Side-chain replacements in a minibinder against a putative pre-16S rRNA nuclease

The surface that the binder covered on the putative pre-16S rRNA nuclease from Thioalkalivibrio was a stretch of beta strand with helices and loops on either side. It mixed exposed leucine, valine and tryptophan side chains with several arginines and a few acidic groups.

Target sequence: MRLMAFDYGRRRIGIAVGDGLTGRARGLVTLATNHPGLQERLRVLVAEWRPEAFVVGWPTRDDGQPTALGPAIRGFGEALGREFGLPVYWADERLSSHLGRERIRRRGRDPGLDAHAAAVILEGWLTENTRNA

Starting binder, 94 residues: SEVVDDGMAGIAEARSVDEMIDAAEDFRKDFKKHMDVGTKKNKDILKAVEDFIKALEAVRKEAKKKGWDEDEFWGALWDPSVAFARKMNRAENQ

Predicted structure:
């Protein structure tokens, strides 16, 4: 099952693809959130990579409270699902931050970059939602 | 391959065009050092990385010339970034 994941931010959107069979993901590209051609660009990516579902990162504070971006992130994910007729799953970014920190320790870098963060989000979601790996 | 995965992760982690160029140059150097660049697949990968570096350098030059703000700059990276991702996907799937 091929998946496309998004780390939606105020200024930038990180995009990754992954495979539910292998549980692996790779960052593709970082795009400007408010670029007027964003929808057309998303159509190009979806046509090329042919995902079967979307995963959208859901930022949660350590105390469980939603962030100020919550409504925008939900609107983005719901519009994705409507546009392409595909299911949308929501991933807890707290878990993905842990997994990203592990990979970053191996490489000696800090987490939080958009396309890489999207890949970490997707791998975290796959780990929690697949048992066949 | 691990070399390709590491190189792509480095590019995806970049926070500026300078960091992205540095990461892509590191990818190019590591790829040439560790992979057989005589095969068609690996020639296509290397070409994709080299084309990406050239495109990033052109974006950096234009951004300095025109004094682009951050939104204009990231908007200009879209075409090179998608072209690179497309070339990598196609090269790796042959």
């Amino acid at each position: 099952m091929r998946l496309m994941a998004f780390d939606y931010g105020r200024r930038r959107i990180g995009i990754a693809v992954g495979d539910g069979l292998t549980g692996r993901a790779r960052g593709l590209v970082t795009l400007a959130t408010n670029h007027p051609g964003l929808q057309e660009r998303l159509r190009v990516l979806v046509a090329e990579w042919r995902p079967e579902a979307f995963v959208v990162g859901w930022p949660t504070r350590d105390d469980g409270q939603p962030t100020a971006l919550g409504p925008a992130i939900r609107g983005f994910g719901e519009a994705l699902g409507r546009e392409f007729g595909l299911p949308v799953y929501w991933a807890d970014e707290r878990l993905s931050s842990h997994l990203g920190r592990e990979r970053i320790r191996r490489r000696g870098r800090d987490p939080g970059l958009d396309a890489h963060a999207a890949a970490v989000i997707l791998e975290g979601w796959l780990t929690e939602n697949t048992r066949n790996a | 391959s691990e070399v390709v995965d590491d190189g792509m992760a480095g590019i995806a982690e970049a926070r500026s065009v300078d960091e992205m160029i540095d990461a892509a140059e590191d990818f190019r150097k590591d790829f040439k050092k560790h992979m057989d660049v005589g095969t068609k697949k690996n020639k296509d990968i290397l070409k994709a990385v080299e084309d990406f570096i050239k495109a990033l350098e052109a974006v950096r030059k234009e951004a300095k010339k025109k004094g682009w703000d951050e939104d204009e700059f990231w908007g200009a990276l879209w075409d090179p970034s998608v072209a690179f991702a497309r070339k990598m996907n196609r090269a790796e799937n042959q």

The binder's fourth helix ran from target Arg11 and Arg12, along the strand bearing Leu28 to Leu31, to target Glu48 and Trp49. Its first helix and the following loop met target Leu113, Ala115 and His116, and both helices reached target Arg26. Nothing was measured: all structures and effects on binding were computed. Each variant was made from the best design so far, the incumbent, and compared with it.

1. The replacement p.Glu13Lys reversed the charge of a first-helix residue that lay against target His116. Bearing it, the binder was predicted to bind more strongly than the starting design. Lys13 kept the same partner, so the contacts did not explain the gain, although a positive charge may have suited nearby target Asp114. This variant became the incumbent.

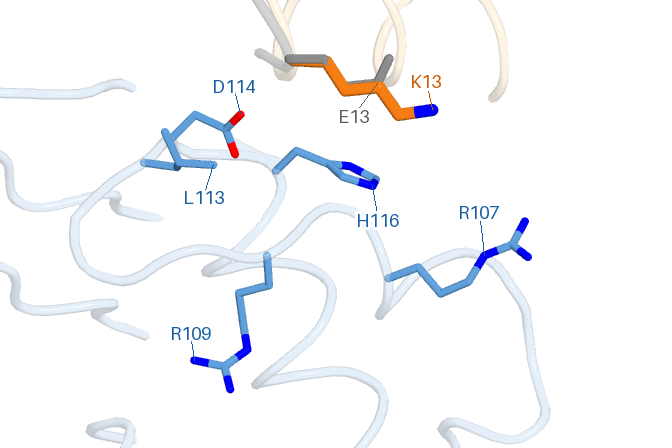
The p.Glu13Lys site, with the old side chain gray, the new one orange, and target residues including Asp114 and His116 blue. Each close-up shows one of several predicted models, with close polar atoms joined by dashes; some don't hold up in repeat predictions, and the text doesn't count them.

2. In the fourth helix, p.Arg86Tyr replaced an arginine that rested on target Glu48 and formed a salt bridge with it. In this variant, the modelled interaction was greatly weakened. No reliable bound arrangement emerged. A neutral, rigid ring could not supply the ion pair, which was the likely cost, and Arg86 was kept.

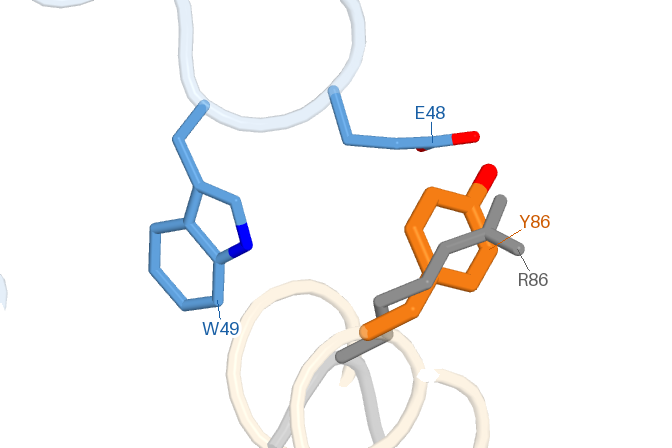
The p.Arg86Tyr site with target Glu48 and Trp49.

3. The replacement p.Ala85Gly removed a fourth-helix methyl group that sat against target Leu28 and Trp49. Its predicted effect on binding was severely detrimental. The binder could not be placed with confidence, perhaps because glycine both left a gap at this hydrophobic patch and loosened the helix. Ala85 stayed.

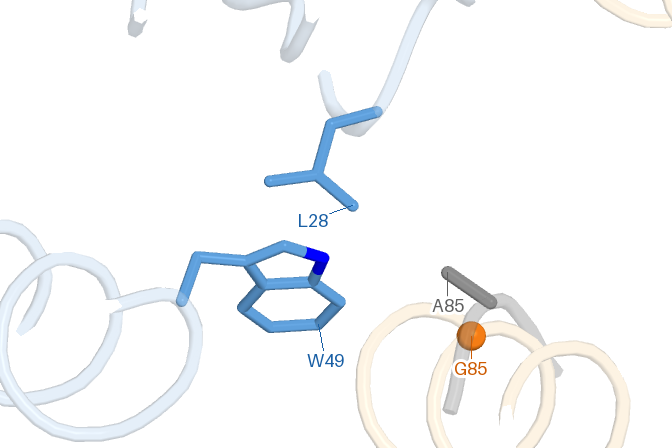
The p.Ala85Gly variant laid onto the earlier design's pose, beside target Leu28 and Trp49.

4. Early in the fourth helix, p.Glu70Tyr changed a glutamate that formed salt bridges with target Arg11 and Arg12. When it was introduced, the computed complex was weaker. Tyr70 lay against both arginines and hydrogen-bonded to target Arg12, but this apparently fell short of what a negative charge offered there. The incumbent stood.

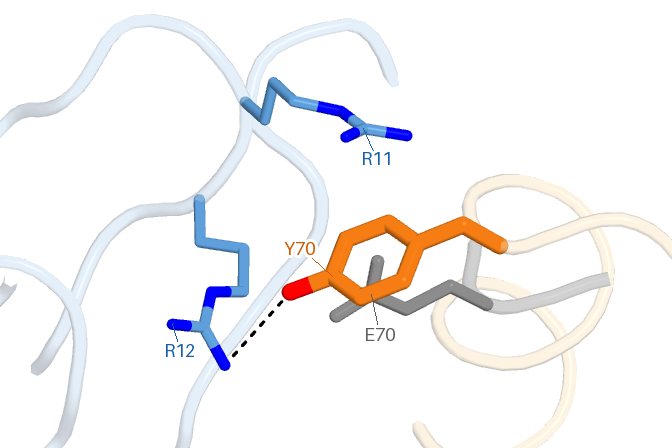
The p.Glu70Tyr site with target Arg11 and Arg12.

5. In the first helix, p.Met8Gly removed a side chain that leaned on target Arg26. The variant's predicted affinity came out far behind the incumbent's. There was no dependable pose to inspect. Lost cover for the arginine, a more flexible helix, or both could have been responsible, and Met8 was retained.

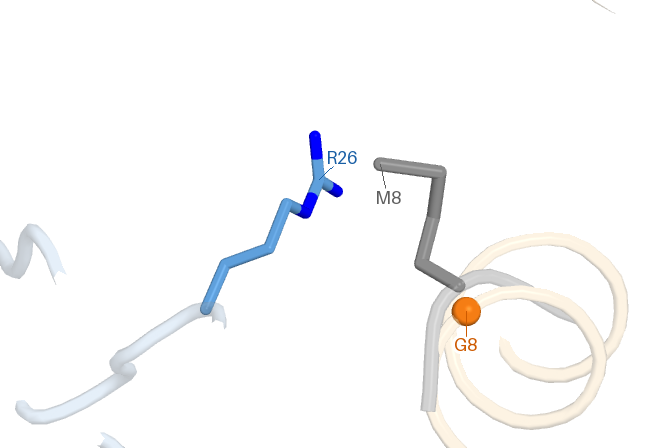
The p.Met8Gly variant laid onto the earlier design's pose, beside target Arg26.

6. Midway along the fourth helix, p.Ser81Gln lengthened a polar side chain that touched target Val29. With it, the modelled association improved greatly. Gln81 kept that contact and hydrogen-bonded to the backbone of target Thr30, which serine was probably too short to reach. Elsewhere, binder Ala12 gained a backbone-to-backbone hydrogen bond with target His116, while target Arg12 gained packing from binder Glu70 and a salt bridge from binder Asp71. The binder seemed better seated overall, and Gln81 joined Lys13 in the incumbent.

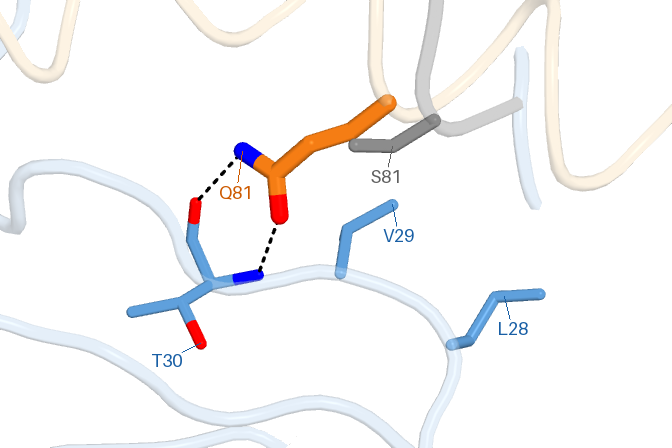
The p.Ser81Gln site with target Leu28, Val29 and Thr30.

7. The replacement p.Ala85Trp put an indole where alanine faced the patch formed by target Leu28 and Trp49. Bearing it, the binder was expected to bind less strongly. Trp85 touched target Arg26, Leu28 and Trp49 and hydrogen-bonded to the Leu28 backbone, so a shortage of contacts was no explanation. The ring may have been too bulky for such a close approach, and it was not kept.

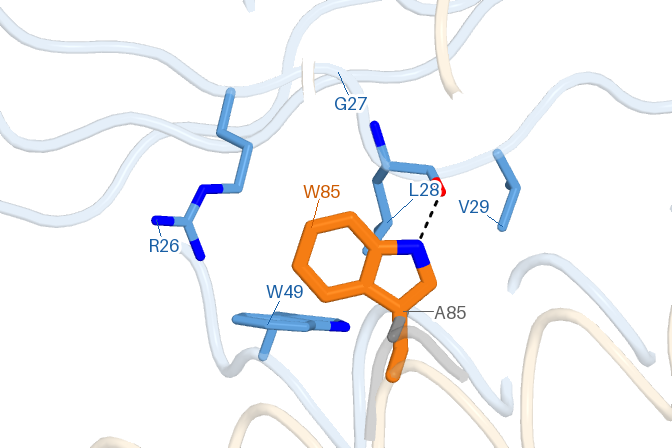
The p.Ala85Trp site with target residues including Arg26, Leu28 and Trp49.

8. Near the binder's C terminus, p.Glu92Trp replaced a salt-bridge partner of target Arg26. In this variant, the predicted interaction was much weakened. Trp92 found no lasting contact. Binder Asp79 gained a salt bridge to target Arg41, and binder Gln81 and Arg86 reached target Thr30 and Val44, respectively. However, target Arg12 lost its packing with binder Glu70 and its bridge to Asp71, and target Arg41 lost a hydrogen bond to the backbone of binder Gly75. Releasing one end of the helix had plausibly shifted the rest, and Glu92 stayed.

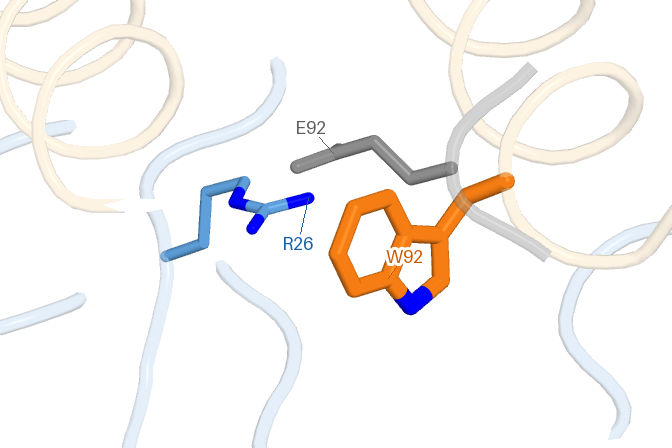
The p.Glu92Trp site with target Arg26.

9. The replacement p.Met8Phe exchanged the flexible chain lying on target Arg26 for an aromatic ring. Its computed effect on binding was detrimental. Phe8 still met the arginine, binder Asp79 paired with target Arg41, and binder Asn89 hydrogen-bonded to target Glu48. Against that, the binder lost Glu70 packing on target Arg12, the Gly75 bond to target Arg41, and Trp78 contact with target Val44. Methionine, which was kept, probably filled this space more adaptably than a ring.

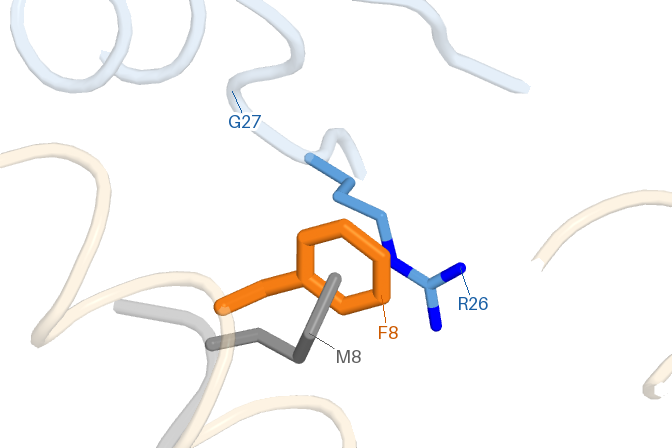
The p.Met8Phe site with target Arg26 and Gly27.

10. Late in the fourth helix, p.Asn89Gly removed an amide that only grazed target Trp49. When it was introduced, the modelled complex was far weaker. Gly89 made slight contact with target Glu48 and Trp49, while binder Gly75 lost its bond to target Arg41 and binder Trp78 left target Val44. So faint an original contact hardly explained the drop, and a less stable helix end was one possibility. The incumbent was unchanged.

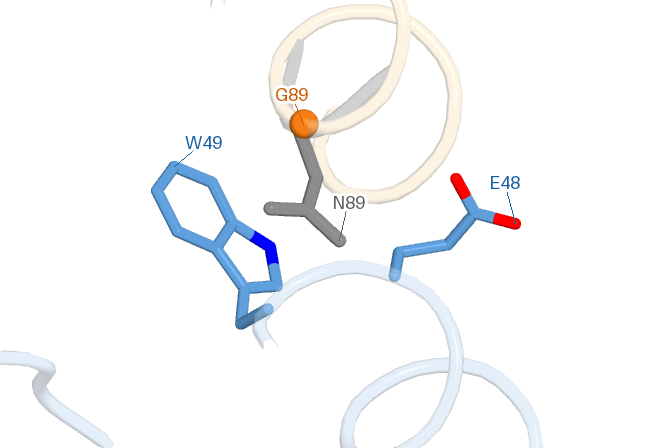
The p.Asn89Gly site with target Glu48 and Trp49, the old binder laid onto the new pose.

11. The replacement p.Trp74Asp put a small acid in place of a fourth-helix indole that covered target Arg12 and Thr30. The variant's predicted affinity came out behind the incumbent's. Asp74 formed salt bridges with target Arg11 and Arg12. Binder Glu70 shifted its packing from the latter arginine to the former, binder Asp71 lost its bridge to target Arg12, and binder Trp78 lost target Val44. Another acid may merely have competed with its neighbours while giving up a broad packing surface, and Trp74 remained.

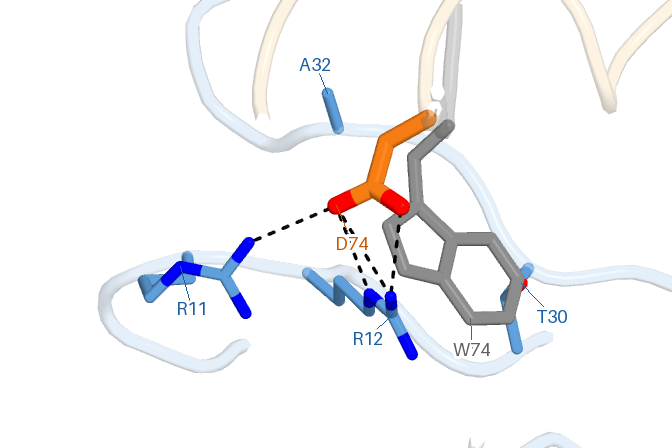
The p.Trp74Asp site with target Arg11, Arg12, Thr30 and Ala32.

12. One turn along, p.Trp78Gly removed an indole that contacted target Leu31, Arg41, Val44 and Leu45. With this replacement, the computed association improved. Gly78 only brushed target Leu31 and Arg41, but binder Val82 now reached target Arg41 and Val44, and binder Asp79 bridged to that arginine. The tryptophan may have kept its neighbours from settling. The Asp79 bridge alone was an unlikely explanation, having also appeared in variants that fell behind. Gly78 was carried forward with Lys13 and Gln81.

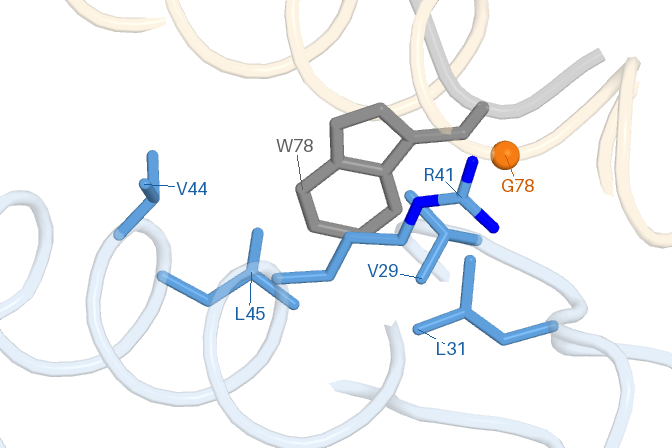
The p.Trp78Gly site with target residues including Leu31, Arg41, Val44 and Leu45.

13. The replacement p.Ala85Val added branching to a residue that, in the new incumbent, rested on target Trp49. Bearing it, the binder was predicted to bind with about the same strength. Val85 also reached target Leu28 and Val29, suggesting that there was room for modest growth but little to gain from it. Ala85 was kept.

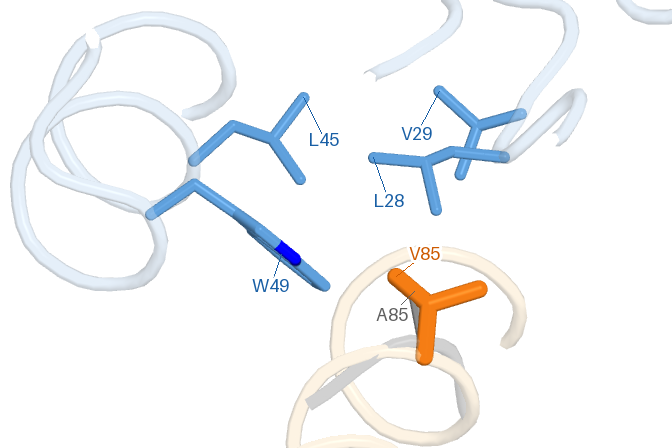
The p.Ala85Val site with target Leu28, Val29, Leu45 and Trp49.

14. At the same contact with target Trp49, p.Ala85Ser added a hydroxyl. In this variant, the modelled interaction was essentially preserved. Ser85 lightly touched target Leu28, Val29, Leu45 and Trp49, and binder Arg15 lost a salt bridge to target Asp114. The position seemed to need a small side chain of some kind, although glycine and tryptophan had been tried in earlier incumbents. Serine was not adopted.

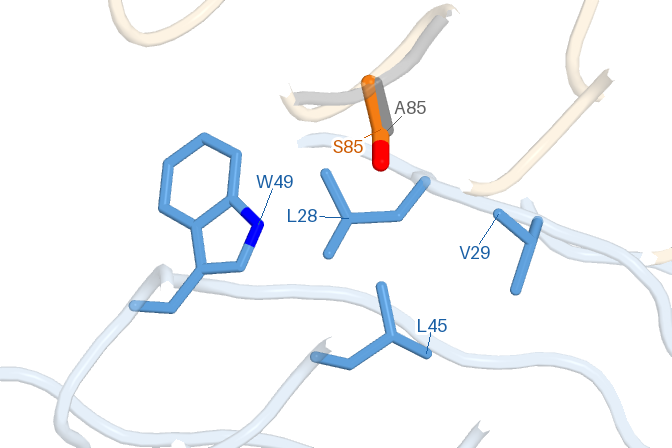
The p.Ala85Ser site with target Leu28, Val29, Leu45 and Trp49.

15. The replacement p.Lys13Arg changed the basic residue lying against target His116. Its predicted effect on binding was about neutral. Arg13 made the same contact, consistent with either positive side chain suiting this site better than glutamate. Lys13 stayed.

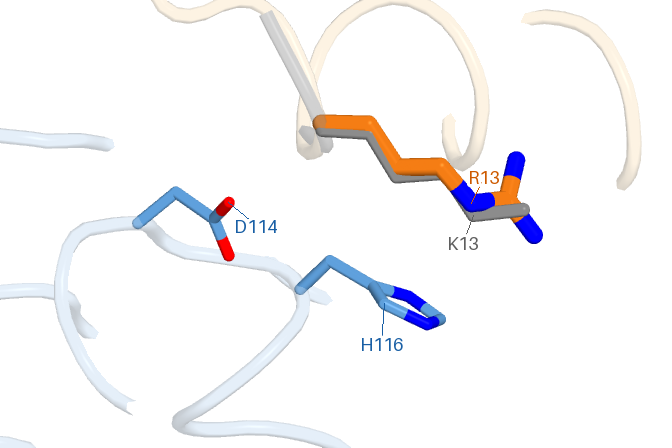
The p.Lys13Arg site with target Asp114 and His116.

16. Toward the end of the fourth helix, p.Arg90Gly removed a salt-bridge partner of target Glu48. When it was introduced, the computed complex was little different. Gly90 had no persistent target contact, so the bridge was probably dispensable while binder Arg86 could pair with the same glutamate. The incumbent kept Arg90.

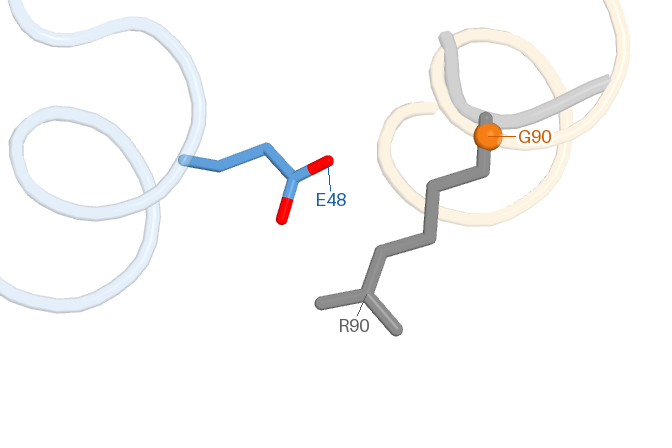
The p.Arg90Gly site with target Glu48.

17. The replacement p.Gln81Lys exchanged the amide that touched target Val29 and bonded to the Thr30 backbone for a charged amine. The variant's predicted affinity came out far behind the incumbent's. No trustworthy pose was obtained. Length alone appeared insufficient: lysine could not both donate and accept hydrogen bonds, and its charge may have been costly to bury against the strand. Gln81 remained.

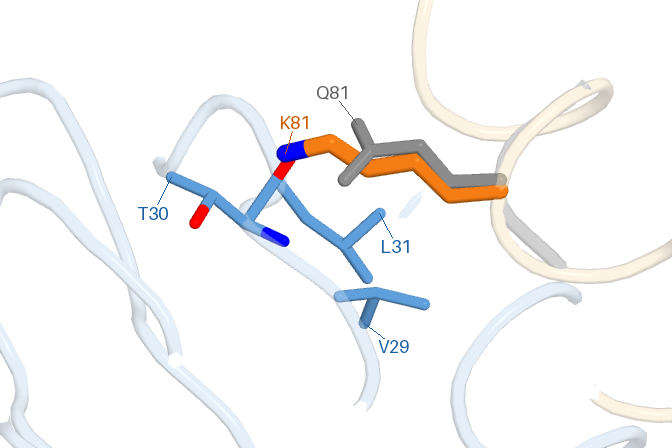
The p.Gln81Lys variant laid onto the earlier design's pose, beside target Val29, Thr30 and Leu31.

18. The replacement p.Asn89His changed an amide that by now hydrogen-bonded to target Glu48 and lay against target Trp49. With it, the modelled association seemed to hold. His89 preserved both interactions and added packing on the glutamate, so it could apparently do the job of asparagine where glycine could not. Asn89 was retained.

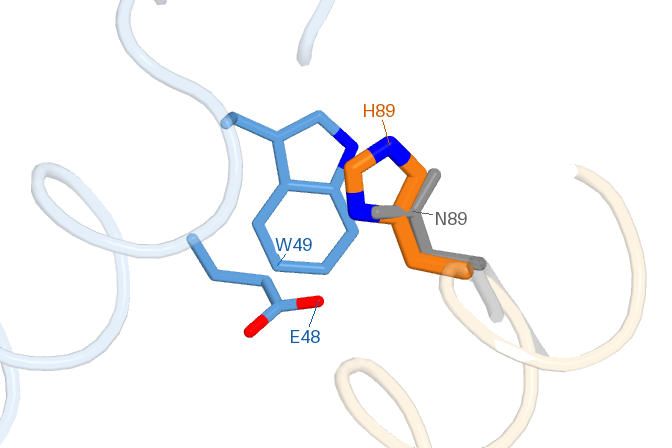
The p.Asn89His site with target Glu48 and Trp49.

19. In the loop after the first helix, p.Arg15Lys replaced an arginine that touched target Leu113 and paired with target Asp114. Bearing it, the binder was expected to bind about as strongly as before. Lys15 kept the salt bridge but lost the leucine contact, which presumably contributed little. The incumbent stood.

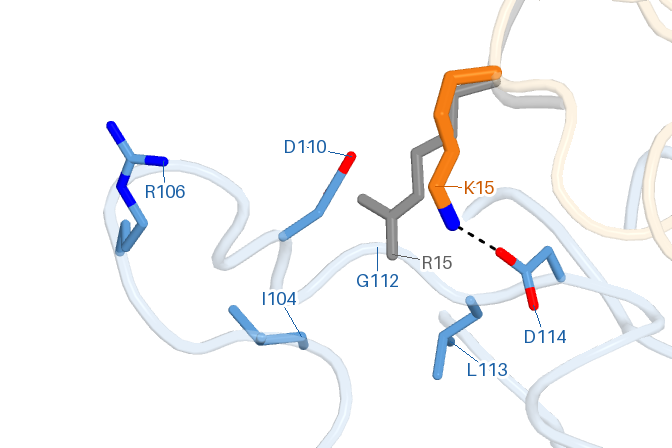
The p.Arg15Lys site with target residues including Arg106, Leu113 and Asp114.

The best design overall was variant 12, which combined p.Glu13Lys, p.Trp78Gly and p.Ser81Gln. It was predicted to bind far better than the starting design, and its interface was modelled with confidence.

Final binder sequence: SEVVDDGMAGIAKARSVDEMIDAAEDFRKDFKKHMDVGTKKNKDILKAVEDFIKALEAVRKEAKKKGWDEDEFWGALGDPQVAFARKMNRAENQ

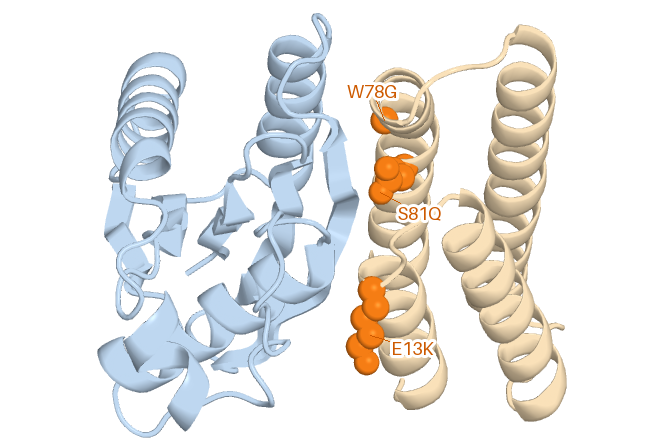
The whole final complex, with the target pale blue, the binder pale orange and the side chains that differ from the start as orange spheres.

The predictions favored a binder whose fourth helix offered the target's strand a neutral amide at position 81, long enough to reach the backbone of target Thr30. Around it they favored modest bulk: glycine over tryptophan at binder position 78, with Val82 against target Val44 and Leu45, and alanine, serine or valine at position 85. Larger side chains were preferred over the target's arginines, with binder Met8 on target Arg26 and binder Trp74 on target Arg12.

They also favored matched charges, with binder Glu70 facing target Arg11 and Arg12, binder Glu92 facing target Arg26, binder Arg86 facing target Glu48, and a basic residue at binder position 13. Position 89 accepted asparagine or histidine, position 15 accepted arginine or lysine, and position 90 could do without its side chain. The changes to avoid, by these predictions, were glycine at binder positions 8, 85 and 89, aromatic replacements at 8, 70, 85, 86 and 92, aspartate at 74, and lysine at 81.